# Nanobody variants against a cupin domain-containing protein

Target sequence: MSAGIYVLPPGATDNQSPHKEDEIYYVVRGKSKMRLGREERSISQGDVIFVEKNLEHRFFDIAEELVLLVVFAPAESG

Starting nanobody, numbered sequentially like the target: DVQLVESGGGLVQAGGSLRLSCAASGFTFSNYVMYWGRQAPGKGREWVSGISQSSSVTAYASSVKGRFTISRDNAKNTLYLQMNNLKPEDTALYYCVKNADPYRLWEDHTSWFDYWGQGTQVTVSS

Predicted complex (target, then binder):
């Protein structure tokens, strides 16, 4: 298991690639949209988001500075 | 080229204070989360503190919380660490750190040390 904290200000470009690990995001604060594969949803403070391994995802249209806790299981490999 | 130049280290007695500075160049400083790290003699590298792009979020290792304060001046491309109530266990080479990922404030240590300065030595005598 590994973890990180991300801070994405408005105008940030999230260029992440799909990870080989399952992920949980917790939205500590902020507002944005999120793409999960072909699906889009709005996210905001308090949301919990599960991302299955190998699923493309990114945060975009960041309306308020986004602070995220991410947990990888197993530990992020790269 | 990315360059990070630390200064402000020295020898200080326990309970004393030091202020470290890091001059950054070769990248758009204001777009990046920045860190301080340290390496004590005979130990691995340790994340000490991180600060978000606008200073809106700061974070600290539990060993330094309440004693150290991270700050930045984006107009001067400079990162700071105010260290108060220094202890002998704070003795280390202190590094200014930039991750290749501009948004990672903290991670549990796999690859977050992409660019390091030369370091500035802090020695705390009892």
């Amino acid at each position: 298991m590994s973890a990180g904290i991300y801070v994405l200000p408005p105008g940030a470009t999230d260029n992440q690639s799909p990870h080989k690990e399952d992920e949980i995001y917790y939205v500590v604060r902020g507002k944005s949209k999120m793409r999960l594969g072909r699906e889009e949803r709005s996210i905001s403070q308090g949301d919990v988001i599960f991302v299955e391994k190998n699923l493309e995802h990114r945060f975009f249209d960041i309306a308020e500075e986004l602070v995220l806790l991410v947990v990888f299981a197993p530990a992020e490999s790269g | 080229d990315v360059q990070l130049v630390e200064s402000g280290g020295g020898l200080v007695q326990a309970g004393g204070s030091l202020r470290l500075s890091c001059a950054a160049s070769g990248f758009t400083f204001s777009n990046y989360v920045m860190y301080w790290g340290r390496q004590a003699p005979g130990k691995g590298r340790e994340w000490v503190s991180g600060i978000s792009q606008s200073s809106s979020v700061t974070a600290y290792a539990s060993s330094v919380k309440g004693r150290f304060t991270i700050s930045r001046d984006n107009a001067k491309n400079t990162l700071y660490l105010q260290m108060n109530n220094l202890k002998p266990e704070d003795t280390a080479l202190y590094y200014c750190v930039k991750n290749a990922d501009p948004y990672r404030l903290w991670e549990d240590h796999t690859s977050w040390f992409d660019y390091w300065g030369q370091g500035t030595q802090v020695t705390v005598s009892s």

All structures and binding effects described here are predicted by computation, not measured in a laboratory.

## The CDR3 and CDR2 loops

Round 1 swaps serine 56 to glutamine, tyrosine 103 to valine, arginine 104 to serine and leucine 105 to lysine. The binder is predicted to be far less sticky, so the starting design remains the incumbent. The variant has no reliable placement. Originally, binder Tyr103 and Leu105 pair their backbones with target Val7 and Ile5, and losing their hydrophobic bulk plausibly undermines that pairing.

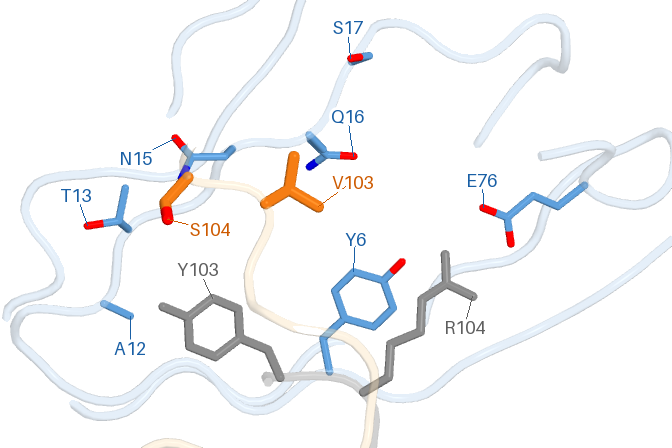
Tyrosine 103 to valine and arginine 104 to serine, overlaid on the earlier pose near target Tyr6, Thr13 and Glu76, with old side chains gray, new ones orange and target residues blue. Only one of the repeated predictions is pictured each time, with dashes for its possible hydrogen bonds; the text counts only contacts that most of the models share.

Round 2 swaps arginine 104 to leucine in CDR3. The target is expected to find this a tighter partner, and it becomes the incumbent. Arginine packs and hydrogen-bonds with target Tyr6 and forms a salt bridge with target Glu76. Leucine keeps only the packing, suggesting that a nonpolar fit against the ring outweighs those polar bonds.

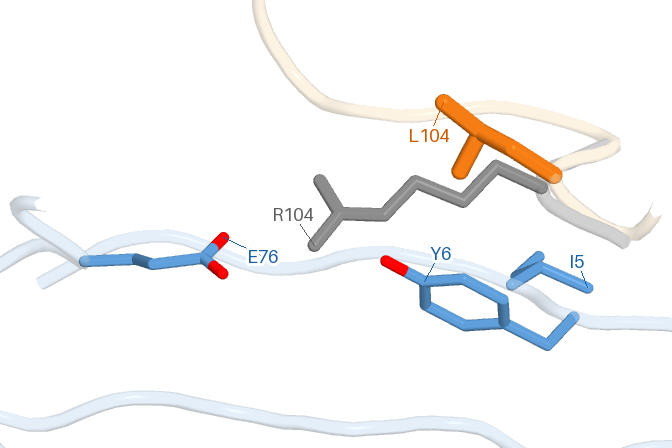
Arginine 104 to leucine, beside target Ile5, Tyr6 and Glu76.

Round 3 swaps serine 55 to glycine in CDR2. Predicted affinity comes out about even, and the incumbent stays. Neither residue steadily touches the target, and the loss of binder Val57's contact with target Val7 carries no evident cost.

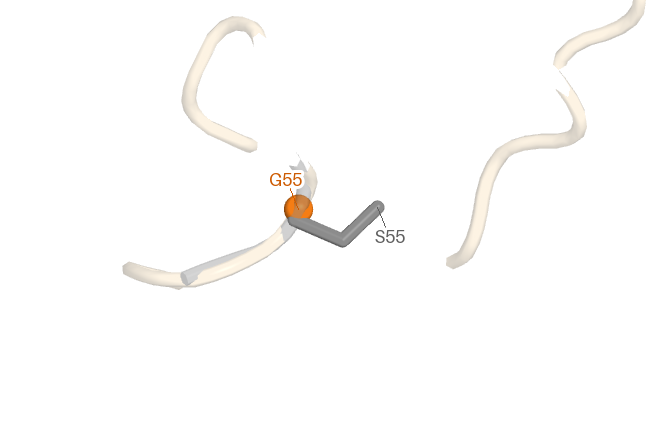
Serine 55 to glycine, with no target residue close enough to draw.

Round 4 swaps serine 56 to valine, aspartate 101 to glutamate, tyrosine 103 to aspartate and leucine 104 to tyrosine. The modelled binder is far less sticky and settles into no dependable pose. Binder Tyr103 normally lies against target Val7, Leu8, Pro9, Ala12 and Thr13, a largely nonpolar surface that probably suits aspartate poorly. Valine also lacks the hydroxyl that binder Ser56 offers target Glu65.

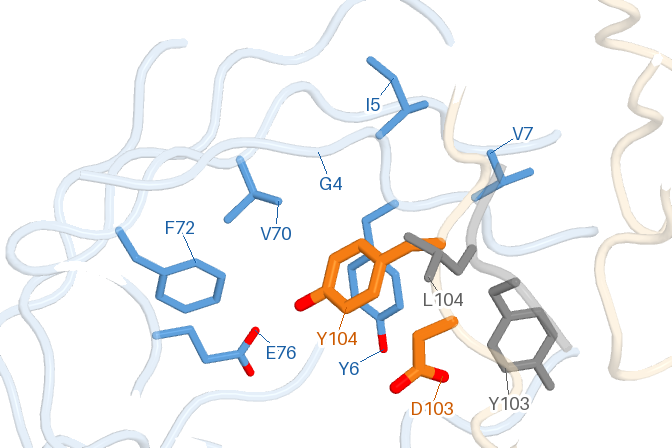
Tyrosine 103 to aspartate and leucine 104 to tyrosine, near target Tyr6, Val7 and Phe72.

Round 5 swaps tyrosine 103 to leucine, leucine 105 to threonine and tryptophan 106 to arginine. The target is predicted to find a far looser partner. No convincing complex forms. In the incumbent, binder Leu105 and Trp106 both cover target Ile5, so polar replacements may strip shelter from the backbone hydrogen bonds there.

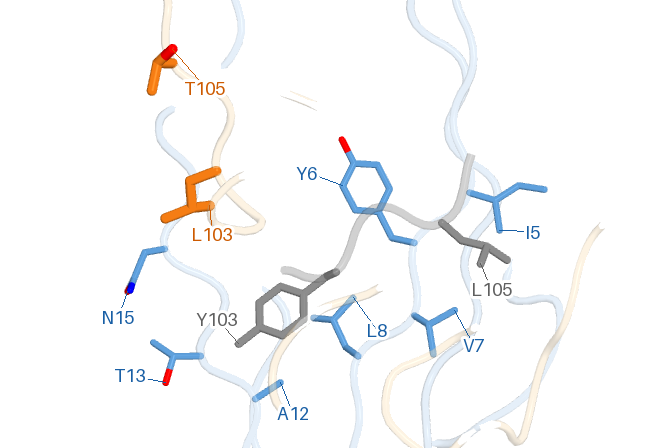
Tyrosine 103 to leucine and leucine 105 to threonine, overlaid on the earlier pose near target Ile5, Val7 and Leu8.

Round 6 swaps serine 52 to tyrosine, serine 56 to glycine, tyrosine 103 to aspartate and aspartate 108 to tyrosine. Computed affinity falls far behind the incumbent's. The binder's position is unresolved. Aspartate again replaces the ring at 103, and tyrosine may crowd target Val7 where the binder's small Ser52 fits, but neither effect is isolated.

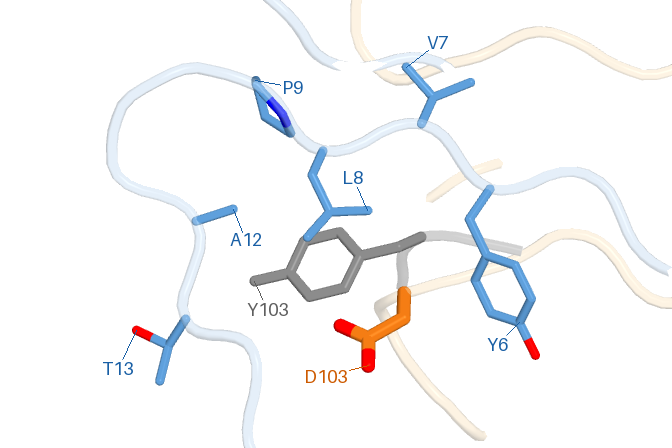
Tyrosine 103 to aspartate, overlaid on the earlier pose near target Leu8, Pro9 and Thr13.

Round 7 swaps serine 56 to arginine, aspartate 101 to glutamate, leucine 105 to isoleucine and aspartate 108 to proline. These render the binder far less sticky in the prediction. No trustworthy pose emerges, even with binder Tyr103 intact. Proline lacks an amide hydrogen and could disrupt binder Asp108's backbone pairing with target Ala3, while the new arginine might be repelled by target Arg29.

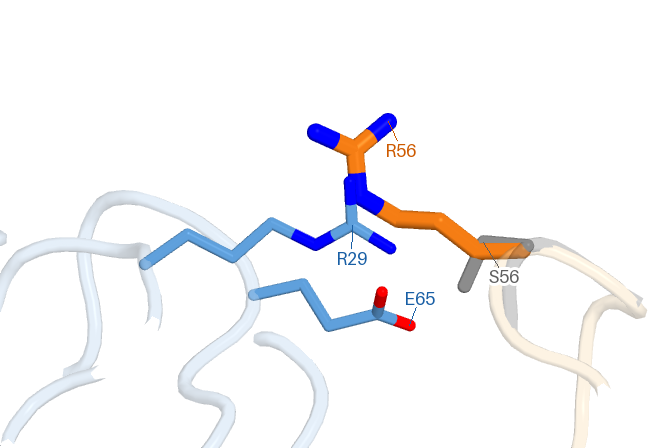
Serine 56 to arginine, overlaid on the earlier pose near target Arg29 and Glu65.

## The target's N-terminal strand and its surroundings

Round 8 swaps serine 55 to glycine, glutamate 107 to leucine and phenylalanine 113 to methionine. The target is expected to find a tighter partner, and all three enter the incumbent. Binder Glu107 only grazes the target, whereas Leu107 packs against target Ala3, Gly4 and Ile5 and pairs with the Ala3 backbone. This uncharged stretch plausibly prefers leucine, and binder residues 55 and 113 make no steady contact. Credit remains uncertain, however, as CDR2 also adjusts, with Val57 moving from target Val7 to Val67.

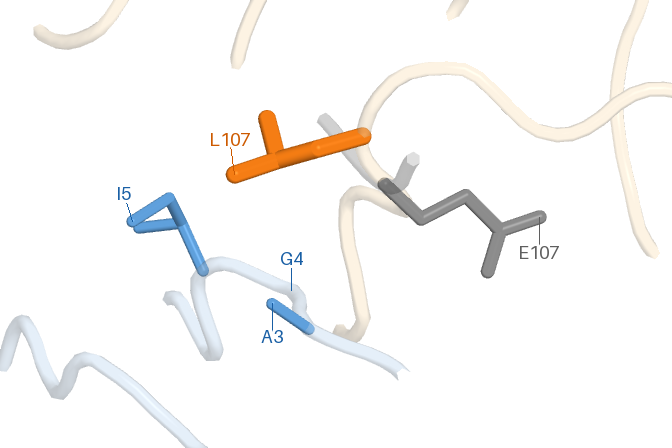
Glutamate 107 to leucine, beside target Ala3, Gly4 and Ile5.

Round 9 swaps serine 52 to tryptophan, aspartate 101 to valine, tyrosine 103 to tryptophan and leucine 105 to glycine. Predicted affinity trails the incumbent's by a wide margin. The variant cannot be placed with confidence. Glycine leaves no side chain to cover target Ile5, and tryptophan at 52 may be too bulky beside target Val7.

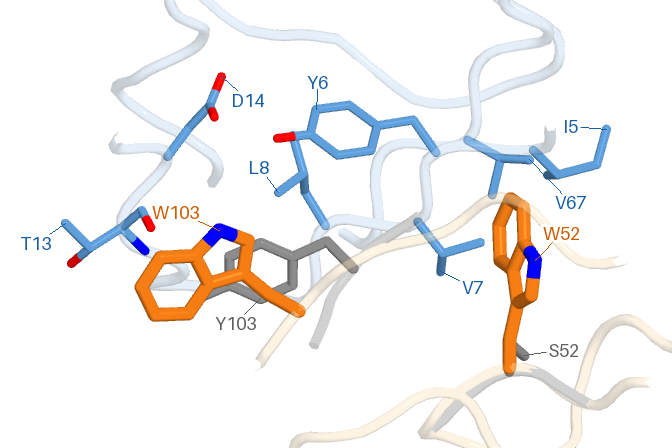
Tyrosine 103 to tryptophan and serine 52 to tryptophan, overlaid on the earlier pose near target Val7, Leu8 and Val67.

Round 10 swaps valine 57 to leucine in CDR2. The binder is predicted to be less sticky. Both residues pack against target Val67, but binder Gln53 loses its packing on target Val7, and binder Ser56 its hydrogen bond to target Arg29. The longer side chain may nudge CDR2 out of place, a cost that new contacts from binder Leu105 and Trp106 apparently fail to offset.

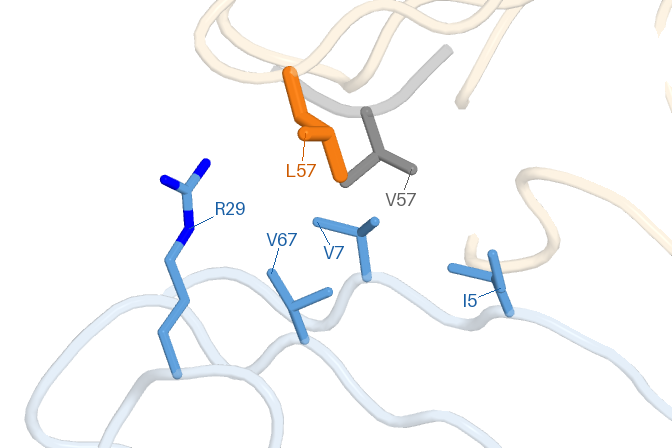
Valine 57 to leucine, near target Val7, Arg29 and Val67.

Round 11 swaps serine 54 to glutamine, aspartate 101 to phenylalanine, tyrosine 103 to tryptophan and tryptophan 106 to phenylalanine. The target is predicted to find a much looser partner. The pose shifts, and binder residue 54 loses its hydrogen bond to target Glu65. Binder Trp103 keeps the backbone pairing but abandons target Pro9, Ala12 and Thr13. Binder Phe106 sits on target Ile5, whereas the incumbent's Trp106 now reaches Ala3, Phe72 and Glu76. These aromatic rings appear not to be interchangeable.

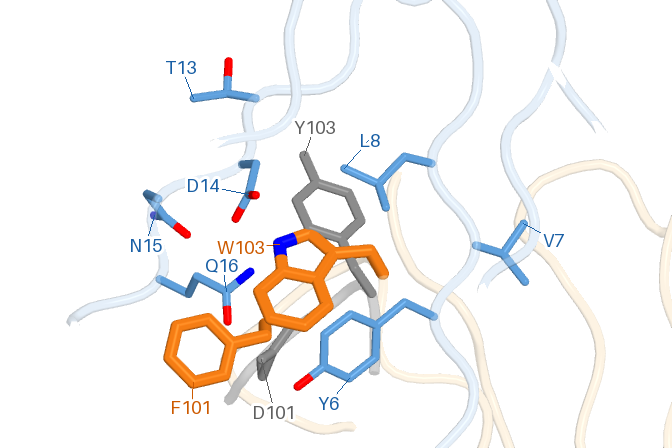
Tyrosine 103 to tryptophan and aspartate 101 to phenylalanine, near target Tyr6, Leu8, Asn15 and Gln16.

Round 12 swaps leucine 104 to histidine. Computed affinity comes out behind the incumbent's. Histidine still packs against target Tyr6 but loses Gly4, and neighbouring binder Tyr103 loses its packing on target Thr13. Together with the arginine comparison, this suggests a site that prefers an aliphatic side chain to a polar one.

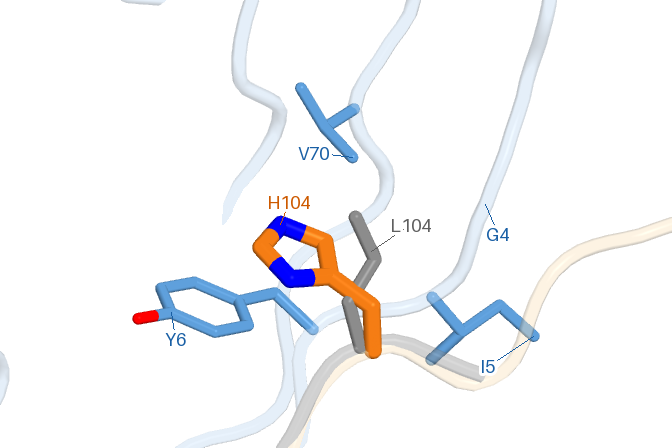
Leucine 104 to histidine, beside target Gly4, Tyr6 and Val70.

## The CDR3 flanks

Round 13 swaps histidine 109 to serine. The modelled binder is about as sticky as before, so the incumbent stands. Histidine only brushes target Ser2 and Ala3, and serine makes no lasting contact, so little seems to be at stake here.

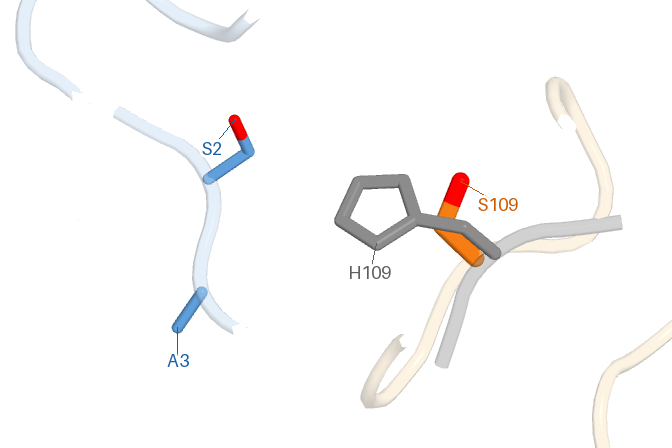
Histidine 109 to serine, near target Ser2 and Ala3.

Round 14 swaps alanine 100 to aspartate, histidine 109 to threonine, serine 111 to arginine and tryptophan 112 to asparagine. The target is expected to find a tighter partner, and all four are carried forward. Binder Asn112 hydrogen-bonds to target Glu76, where tryptophan has no steady contact, and binder Leu104 gains packing against target Phe72. An amide suits that carboxylate, but the other swaps, though without steady contacts, may contribute by shaping the loop.

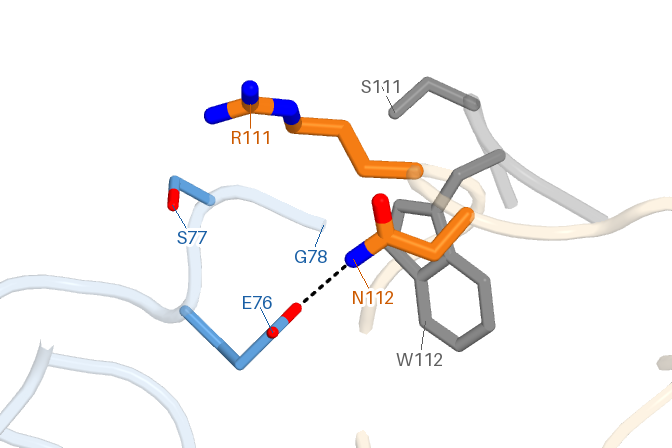
Tryptophan 112 to asparagine and serine 111 to arginine, near target Glu76, Ser77 and Gly78.

## The surface around target Ile5 and Val7

Round 15 swaps glutamine 53 to phenylalanine, valine 57 to tryptophan and tryptophan 106 to valine. Predicted affinity comes out far behind. Binder Phe53 keeps packing against target Val7 and Pro9 but cannot supply glutamine's hydrogen bond to the Val7 backbone. Binder Trp57 loses target Val7, and Val106 seems too short to reach target Phe72 and Glu76. Any of these losses could contribute.

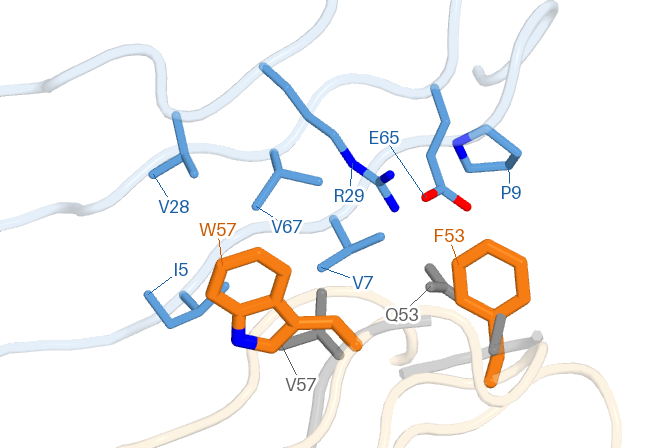
Valine 57 to tryptophan and glutamine 53 to phenylalanine, near target Val7, Pro9 and Val67.

Round 16 swaps serine 56 to alanine, tyrosine 103 to histidine and leucine 107 to valine. The binder is predicted to be less sticky. Binder Ala56 cannot reproduce serine's hydrogen bonds to target Arg29 and Glu65, His103 falls short of target Pro9, Ala12 and Thr13, and Val107 stops packing against target Ala3 and Gly4. Backbone pairing at 103 and 107 survives, perhaps limiting the damage.

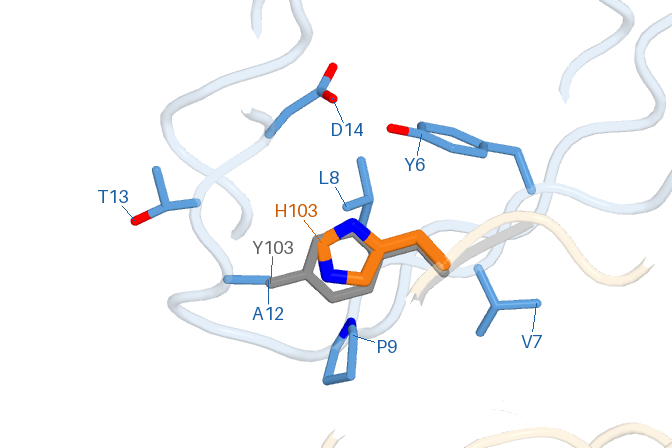
Tyrosine 103 to histidine, near target Tyr6, Leu8, Pro9 and Thr13.

## What the target asks of a binder

The best design is the round 14 incumbent: DVQLVESGGGLVQAGGSLRLSCAASGFTFSNYVMYWGRQAPGKGREWVSGISQSGSVTAYASSVKGRFTISRDNAKNTLYLQMNNLKPEDTALYYCVKNDDPYLLWLDTTRNMDYWGQGTQVTVSS

It combines the swaps of rounds 2, 8 and 14 and is predicted to bind far better than the start, with moderate confidence in its interface.

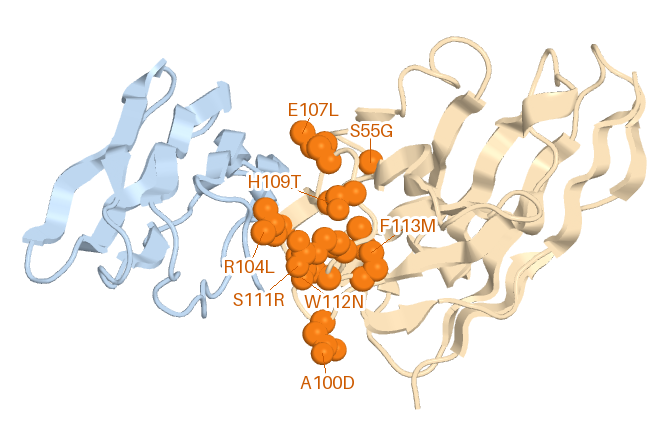
The whole final complex, with the target pale blue, the binder pale orange and side chains that differ from the start as orange spheres.

The predictions favor a CDR3 that pairs backbones with the target's N-terminal strand, through binder residues 103, 105 and 107 opposite target Val7, Ile5 and Ala3. They favor tyrosine at 103 to span the Pro9–Thr13 loop, leucine at 104, 105 and 107 to cover the strand, and tryptophan at 106 to reach target Phe72. In CDR2, they favor compact Ser52 and Val57 beside target Val7. Hydrogen-bonding side chains suit the edges: binder Gln53 for the target's Val7 backbone, Ser56 for Arg29 and Glu65, and Asn112 for Glu76.

Binder positions 55 and 109 appear tolerant. Single swaps argue against arginine or histidine at 104 and leucine at 57. Combined swaps argue, less specifically, against replacing Tyr103, shrinking or charging 105 and 106, enlarging 52, or placing proline at 108.